# Editing an antibody Fv against an archaeal ASCH domain

The target is an ASCH domain-containing protein from Archaea, or possibly one domain of it: MERINFDSEFVERIINGEKITTVRRGIKSYPVGRIVELTANGERFALAKVKKVVVKRVRELTDEDAIRDGFKSREELISALKRIYGDIRDDEFVTVVHFEVVK

The starting binder is an antibody Fv: VH: QVQLVQSGAEVKKPGASVKVSCKASGYTNDPLRSNWVRQAPGQGLEWMGWIRPIWGSTNYAQKVQGRVTMTADTSTSTAYMDLRSLRSDDTAVYYCARKRTRGSGKYSRGMAVWGQGTTVTVSS VL: DIVMTQTPLSLSVTPGQPASISCKSSQSLTFFLLYTLLYWYLQKPGQPPQLLIYEVSNRFSGVPDRFSGSGSGTDFTLKISRVEAEDVGIYYCMQLDLVSATFGQGTKVEIK

The two are predicted to dock like this:
């Protein structure tokens, strides 16, 4: 079973339904329609169905993308991406993975 | 600040259906779950299920599985709970409840916001 | 399904005296990373429930400091250090897992 790993700070937002996407640096493939394990610190905390995968540039991220990702605004999302990935440029590609926790 | 306003009281006969609405003020494209909880007269709180409005996905308590349908209209910020094949023991106050509108912290995780309740009476 | 059992089911308290309500779960309420999704609610007469304590021990906004929650594993407690007249009502514990919620039976607190 495929896995998506998260920093432990995001686990709470995922299990309470505030975070229903993850934004990953680069162009990446995820198994749309399949169940994956959500992990933190190498341990599964949930199972989720991958609903949709969208590739876009950082400058194309919106407040709506941020809300789905568990943030209050685009500014907060961008700040988090910079904290996680270092200096990330507006023209870089990111992959937005939409998921629904099932168990 | 979110407020939840529910539809008015209903009197139904056994075998009928009831559909209760729950409108959130300030709600638009909110991924958070809407819960439904009922309380029979003199009894405790009973969770019935939830809906995630953005996905339309649901999870129902086993006791009402097969008789309940929860839906949502994101354009009107309204959640609905439809309970079918009513029985006298479905007589209760029905609440919608959810987390606060936004917040990833500890204070927003429970059912912090509750509707006023909708009394449904099922009698012959 | 997880069963939440409260004791006592009814409590009569002289104003100014302490009160203690126990909540036991049929299974440990442990998630990865030690999240314990255990909540306390007060339902005053004629009102919807209101949140008092979230995640075992955290007071919700506006809740007086005479209310405190504690516990771990399967055993949880709500304490009121000095009961006041406005504290009358039915207290519920609730657990929240990833896909459902379960309430205890409730504890009625009265002034006497």
């Amino acid at each position: 079973m495929e896995r998506i790993n998260f920093d432990s700070e995001f686990v709470e937002r995922i299990i309470n339904g505030e975070k229903i996407t993850t934004v990953r640096r680069g162009i990446k493939s995820y198994p749309v329609g399949r169940i994956v394990e959500l992990t933190a610190n190498g341990e599964r905390f949930a199972l989720a169905k991958v609903k949709k995968v969208v590739v876009k540039r950082v400058r194309e991220l919106t407040d709506e993308d941020a809300i789905r990702d568990g943030f209050k605004s685009r500014e907060e999302l961008i700040s988090a991406l910079k904290r996680i990935y270092g200096d990330i440029r507006d023209d870089e590609f990111v992959t937005v993975v939409h998921f629904e926790v099932v168990k | 600040q979110v407020q939840l306003v529910q539809s008015g009281a209903e009197v139904k006969k056994p075998g009928a259906s009831v559909k209760v609405s729950c409108k959130a003020s300030g709600y638009t494209n909110d991924p958070l779950r809407s819960n439904w909880v009922r309380q029979a007269p003199g009894q405790g709180l009973e969770w019935m299920g939830w809906i995630r409005p953005i996905w339309g996905s649901t999870n129902y308590a086993q006791k009402v599985q097969g008789r309940v349908t929860m839906t949502a209209d994101t354009s009107t910020s309204t959640a609905y709970m439809d309970l079918r094949s009513l029985r006298s023991d479905d007589t209760a106050v029905y609440y919608c409840a959810r987390k606060r509108t936004r917040g990833s912290g500890k204070y927003s995780r429970g059912m912090a916001v509750w509707g006023q309740g909708t009394t449904v009476t099922v009698s012959s | 399904d997880i069963v939440m059992t409260q004791t006592p089911l009814s409590l009569s308290v002289t104003p100014g005296q302490p009160a203690s309500i126990s909540c036991k779960s049929s299974q440990s309420l442990t998630f990865f990373l030690l999240y314990t999704l255990l909540y306390w609610y007060l339902q005053k007469p004629g009102q919807p429930p209101q949140l008092l304590i979230y995640e075992v021990s955290n007071r919700f906004s506006g809740v007086p400091d005479r209310f405190s929650g504690s516990g771990s594993g399967t055993d949880f407690t709500l304490k009121i250090s000095r009961v006041e007249a406005e504290d009358v009502g039915i207290y519920y514990c609730m657990q929240l897992d990833l896909v459902s919620a379960t309430f205890g039976q409730g504890t009625k607190v009265e002034i006497k």

The site combines a helix bearing target V11, E12, R13, I15 and N16, the following loop with G17, E18 and I20, and strand residues including F45, A46, K51, H98 and E100 through K103. Target I67, R68 and K72 lie at its edge. Numbering is sequential along each chain, with no antibody scheme applied.

All structures here are predicted, and every effect on binding is a computed judgment of the interface rather than a measurement. Each round edits the incumbent, the best design so far, and is compared with it.

## Round 1: heavy-chain 108

The edit is S to H at position 108, in heavy-chain CDR-H3, and the modelled interface improves. The serine hydrogen-bonds to target E18, whereas the histidine has no consistent partner. New contacts appear elsewhere: heavy-chain P31 with target E18, heavy-chain R102 with target K72, and light-chain F31 with target I15. The benefit may therefore come indirectly, from how the loops settle. H108 is carried forward.

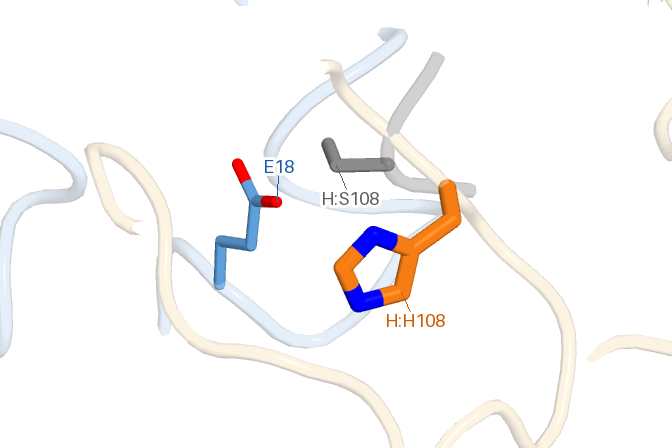
Heavy-chain S to H at position 108 beside target E18, with the old side chain gray, the new one orange and target residues blue. Here and below, any dashes link polar atoms that lie close in one sampled model; the text goes by what most predictions agree on, which may be fewer bonds.

## Round 2: heavy-chain 32

With L to F at position 32, in heavy-chain CDR-H1, the design ranks higher. Leucine rests against target E18, and phenylalanine covers both E18 and G17. Glycine leaves the backbone exposed, which plausibly suits a broad, flat ring. Heavy-chain W50 also meets target E100, while heavy-chain I54 leaves target I20 and R68. F32 joins the incumbent.

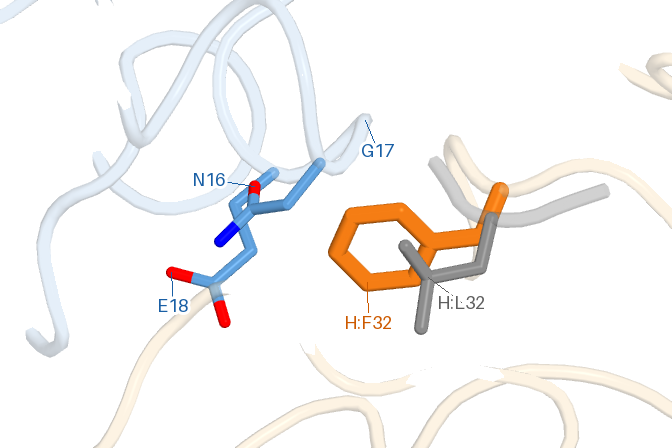
Heavy-chain L to F at position 32, with target N16, G17 and E18.

## Round 3: light-chain 35 and 98

The light-chain edits are Y to S at position 35, in CDR-L1, and L to V at position 98, in CDR-L3. The modelled interface deteriorates sharply. In the incumbent, Y35 lies across target V11, E12 and I15, and L98 touches target I15 and V101. The variant cannot be placed reliably on the target. Shrinking both side chains probably strips nonpolar cover from I15, though their effects cannot be separated. Neither edit is kept.

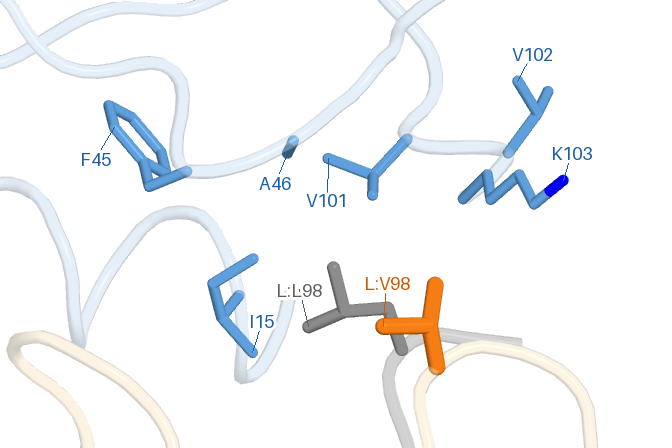
Light-chain L to V at position 98, with target I15, F45, A46 and V101 through K103.

## Round 4: heavy-chain 31

Changing P to I at position 31, in heavy-chain CDR-H1, leaves the ranking about level. Proline touches target I67 and R68, while isoleucine touches I20 and R68. Heavy-chain I54 regains contact with the target, but heavy-chain R33 loses its salt bridge to target E100. Gains and losses seem to cancel, and the incumbent stands.

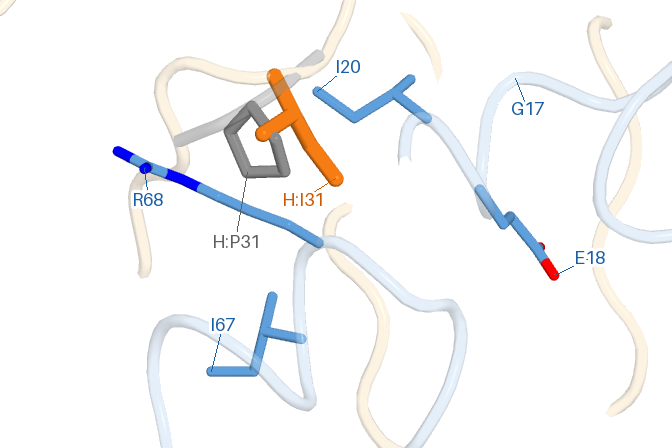
Heavy-chain P to I at position 31, with target G17, E18, I20, I67 and R68.

## Round 5: heavy-chain 107 and light-chain 35

This round pairs Y to D at position 107, in heavy-chain CDR-H3, with Y to R at position 35 of the light chain. The design ranks lower. Y107 hydrogen-bonds to target R13 and leans on R13 and E18, but the shorter aspartate holds no lasting contact. R35 trades the ring's contacts with target V11, E12 and I15 for a hydrogen bond to N16. Although target R13 and E12 offer opposite charges, neither new residue forms a salt bridge. Losing either ring could explain the result, and both edits are dropped.

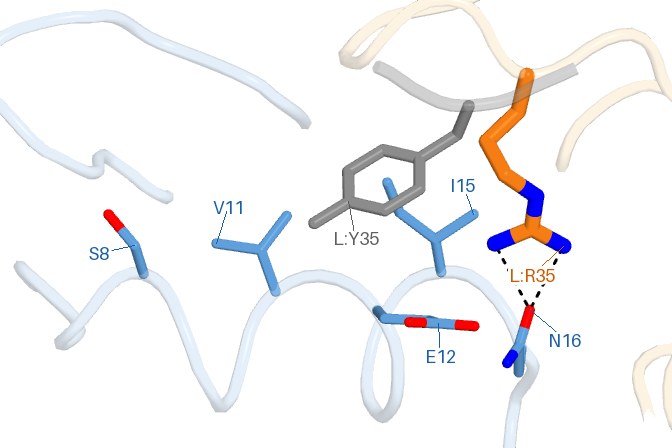
Light-chain Y to R at position 35, with target S8, V11, E12, I15 and N16.

## Round 6: heavy-chain 52

After R to K at position 52, in heavy-chain CDR-H2, the modelled interface deteriorates. Lysine keeps the salt bridge to target E100 and adds a hydrogen bond to the target V101 backbone, but lacks arginine's contact with target I20. The binder also shifts, separating heavy-chain P31 from target I67 and R68 and breaking the bridge between heavy-chain R33 and target E100. That rearrangement may be the cost, since the charge is preserved. The incumbent keeps R52.

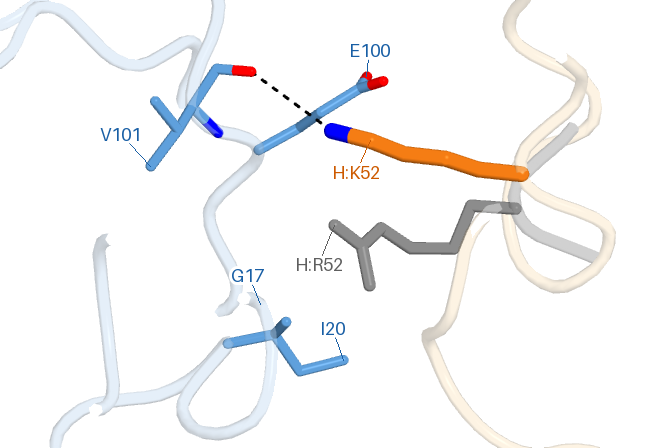
Heavy-chain R to K at position 52, with target G17, I20, E100 and V101.

## Round 7: heavy-chain 107

On its own, Y to L at position 107 of the heavy chain ranks lower. The tyrosine's hydrogen bond to target R13 and its contacts with R13 and E18 disappear, and leucine supplies no steady replacement. Aspartate also lost touch here, which suggests that the position benefits from a long aromatic side chain with a polar tip. Y107 stays.

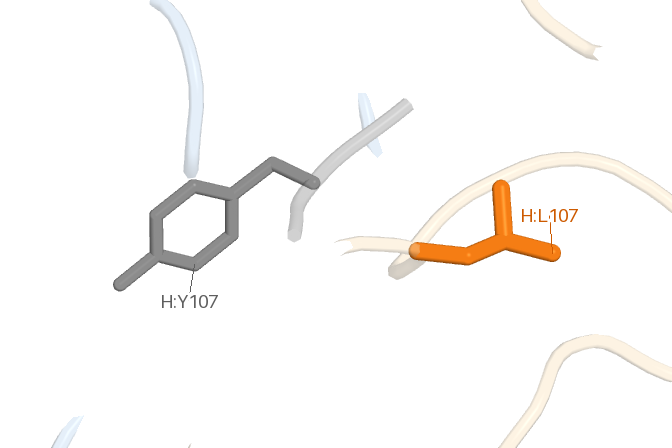
Heavy-chain Y to L at position 107, with the old binder laid onto the new pose and no target residue near enough to draw.

## Round 8: light-chain 99

The edit V to R at position 99, in light-chain CDR-L3, ranks far lower. Valine sits against target V101 and V102, whereas the arginine variant has no dependable binding geometry in the model. A long, charged side chain probably fits poorly on this nonpolar stretch of strand, and nearby target K103 may repel it. The edit is discarded.

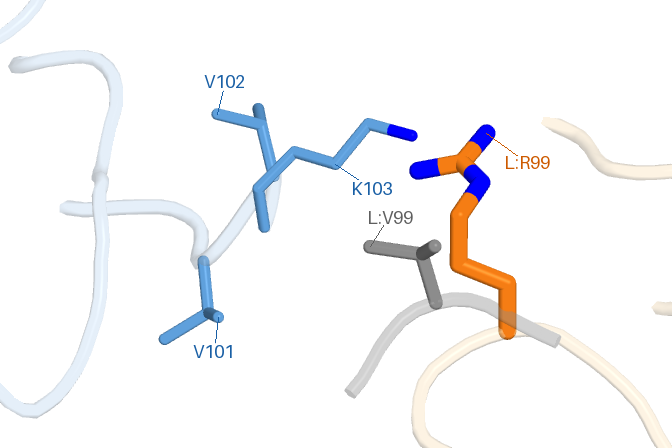
Light-chain V to R at position 99, with target V101, V102 and K103.

## Round 9: light-chain 31 and 98

Here the light chain takes F to Y at position 31, in CDR-L1, and L to S at position 98. The modelled interface deteriorates severely. F31 and L98 both touch target I15, and neither replacement does. S98 instead lies against target V101 and V102 and hydrogen-bonds to the backbone of V102 and K103, as the binder shifts. Those bonds apparently cannot offset the lost nonpolar contact, though either edit could be responsible. The incumbent is unchanged.

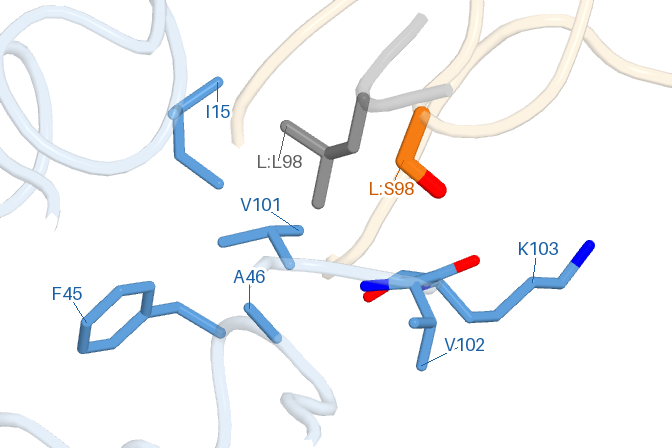
Light-chain L to S at position 98, with target I15, F45, A46 and V101 through K103.

## Round 10: heavy-chain 50 and light-chain 35

Combining W to T at position 50, in heavy-chain CDR-H2, with Y to F at position 35 of the light chain gives a lower rank. Threonine loses the tryptophan's contact with target E100. F35 still covers target E12 and I15 but no longer V11, and heavy-chain P31 leaves target I67 and R68. Removing the large indole is the more drastic change, but the missing hydroxyl may also matter. Neither edit advances.

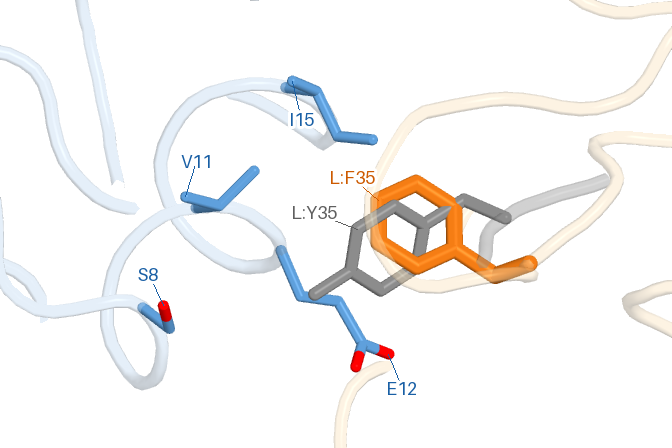
Light-chain Y to F at position 35, with target S8, V11, E12 and I15.

## Round 11: heavy-chain 55

The modelled interface under W to G at position 55, in heavy-chain CDR-H2, deteriorates. Tryptophan lies against target K51 and H98, a natural setting for a ring that can cover a lysine's hydrocarbon stem. Glycine makes no stable contact, the binder moves, and heavy-chain R33 loses its hydrogen bond to the target V101 backbone. The ring likely helps hold this side of the interface in place, and W55 remains.

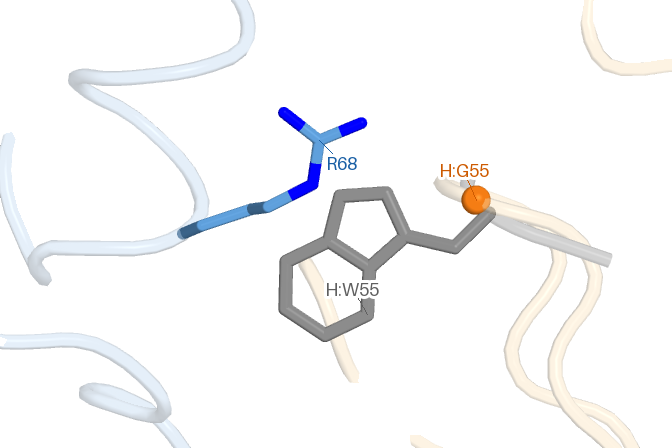
Heavy-chain W to G at position 55, with the old binder laid onto the new pose and target R68 drawn.

## Round 12: heavy-chain 52 and 101

The heavy chain receives R to L at position 52 and T to P at position 101, in CDR-H3. This design ranks higher. Leucine still rests on target E100 but gives up the salt bridge and the contact with target I20. Heavy-chain R33 also loses its bridge to E100. Neither threonine nor proline at 101 steadily touches the target, so the contacts do not explain the gain. Proline may stiffen the loop, but neither edit is tested alone. Both enter the incumbent.

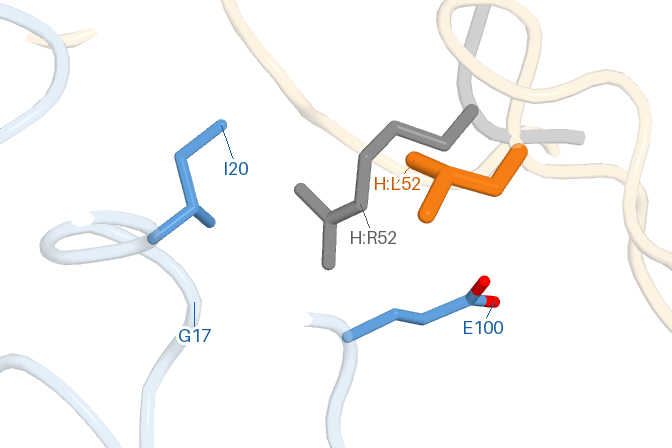
Heavy-chain R to L at position 52, with target G17, I20 and E100.

## Round 13: light-chain 98

A lone edit, L to G at position 98 of the light chain, ranks much lower. Leucine now spans target I15, A46, V101 and K103. Glycine retains none of this, and light-chain F32 also loses target V11 and E43. This isolates position 98 and agrees with the valine and serine variants: leucine's nonpolar bulk seems needed to fill the space between the target's helix and strands. L98 is retained.

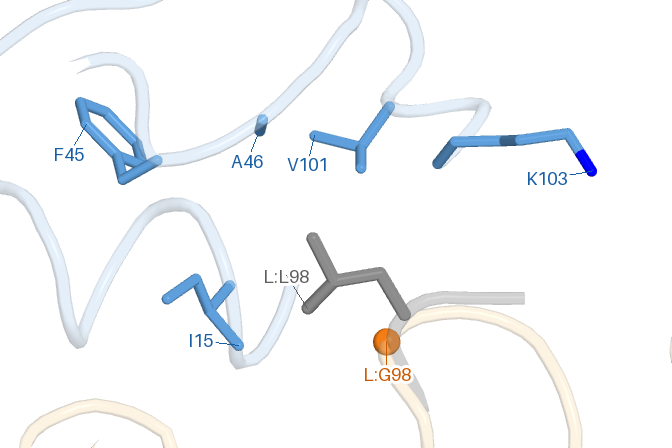
Light-chain L to G at position 98, with target I15, F45, A46, V101 and K103.

## Round 14: heavy-chain 31 and light-chain 37

When P to I at position 31 of the heavy chain accompanies L to F at position 37, in light-chain CDR-L1, the modelled interface improves. Position 31 touches target I20 before and after. L37 has no regular partner, but the larger F37 reaches target I15, which light-chain F31 releases. Heavy-chain K99 gains a hydrogen bond to the target N16 backbone. Since I31 alone made little difference, F37 is the likelier contributor, although that test used an earlier incumbent. Both edits are carried forward.

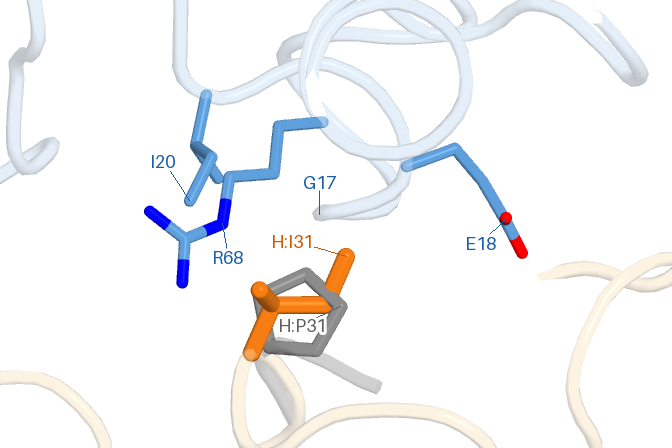
Heavy-chain P to I at position 31, with target G17, E18, I20 and R68.

## Round 15: heavy-chain 102 and 108

The edits R to E at position 102 and H to K at position 108, both in heavy-chain CDR-H3, lower the ranking. R102 lies against target E18 and hydrogen-bonds to it through its own backbone, despite sitting near the positive target R13. Glutamate loses these contacts, perhaps repelled by E18. H108 by now touches and hydrogen-bonds to target E12, whereas lysine only grazes E12 and N16. Either loss could matter, and the incumbent holds.

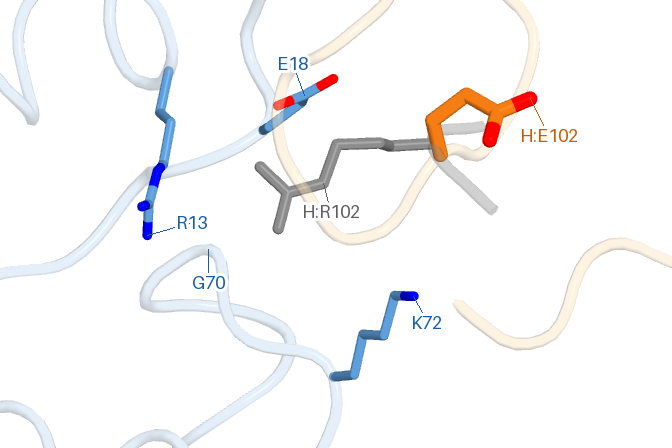
Heavy-chain R to E at position 102, with target R13, E18, G70 and K72.

## Round 16: heavy-chain 100

With R to K at position 100, in heavy-chain CDR-H3, the modelled interface is essentially unchanged. Both side chains only brush target E18. Heavy-chain Y107 gains a hydrogen bond to target R13, while heavy-chain K99 loses its bond to the target N16 backbone. This peripheral position seems to tolerate either positive residue, and R100 stays.

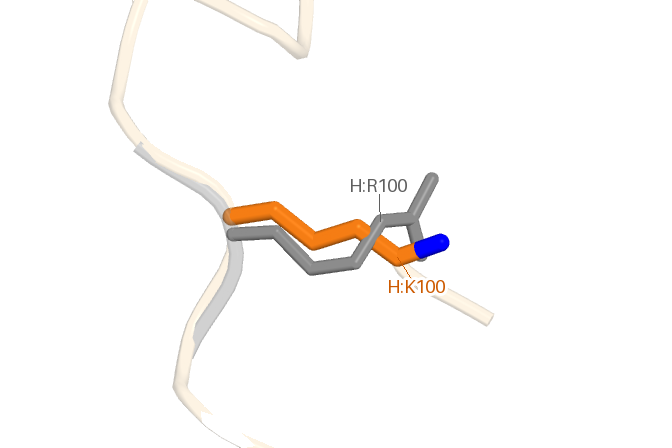
Heavy-chain R to K at position 100, with no target residue near enough to draw.

## The resulting design

The best design overall is the incumbent from round 14: VH: QVQLVQSGAEVKKPGASVKVSCKASGYTNDIFRSNWVRQAPGQGLEWMGWILPIWGSTNYAQKVQGRVTMTADTSTSTAYMDLRSLRSDDTAVYYCARKRPRGSGKYHRGMAVWGQGTTVTVSS VL: DIVMTQTPLSLSVTPGQPASISCKSSQSLTFFLLYTFLYWYLQKPGQPPQLLIYEVSNRFSGVPDRFSGSGSGTDFTLKISRVEAEDVGIYYCMQLDLVSATFGQGTKVEIK

It carries heavy-chain I31, F32, L52, P101 and H108, and light-chain F37. It ranks far higher than the start, and its interface is predicted with confidence.

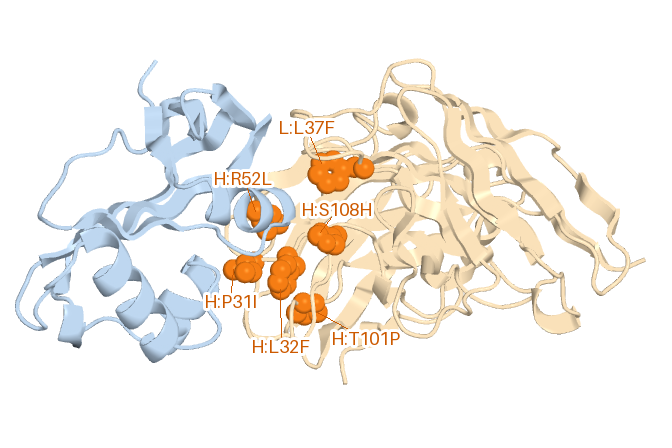
The final complex, with the target pale blue, the binder pale orange and side chains that differ from the start as orange spheres.

## What this target wants from a binder

The predictions favor nonpolar cover around target I15 and the neighboring strands. Light-chain L98 fills the space beside target I15, A46, V101 and K103, and a compact, uncharged light-chain V99 meets target V102. Aromatic light-chain Y35 and F37 also cover target I15, though both are judged only through paired edits.

In the heavy chain, the models prefer rings: F32 on the target loop at E18, W55 on target K51 and H98, and tyrosine at 107, although its contact with target R13 comes and goes. Polar contacts surround these, with heavy-chain H108 at target E12, heavy-chain K99 and R102 at target E18, and heavy-chain R33 and S57 at target V101 and E100. A salt bridge from heavy-chain position 52 appears dispensable, at least alongside P101.

The predictions argue most strongly against shrinking light-chain L98 or putting arginine at light-chain position 99. They also disfavor removing the rings at heavy-chain positions 55 and 107, and give no support to trading well-fitted side chains for charged ones merely because an opposite charge lies nearby.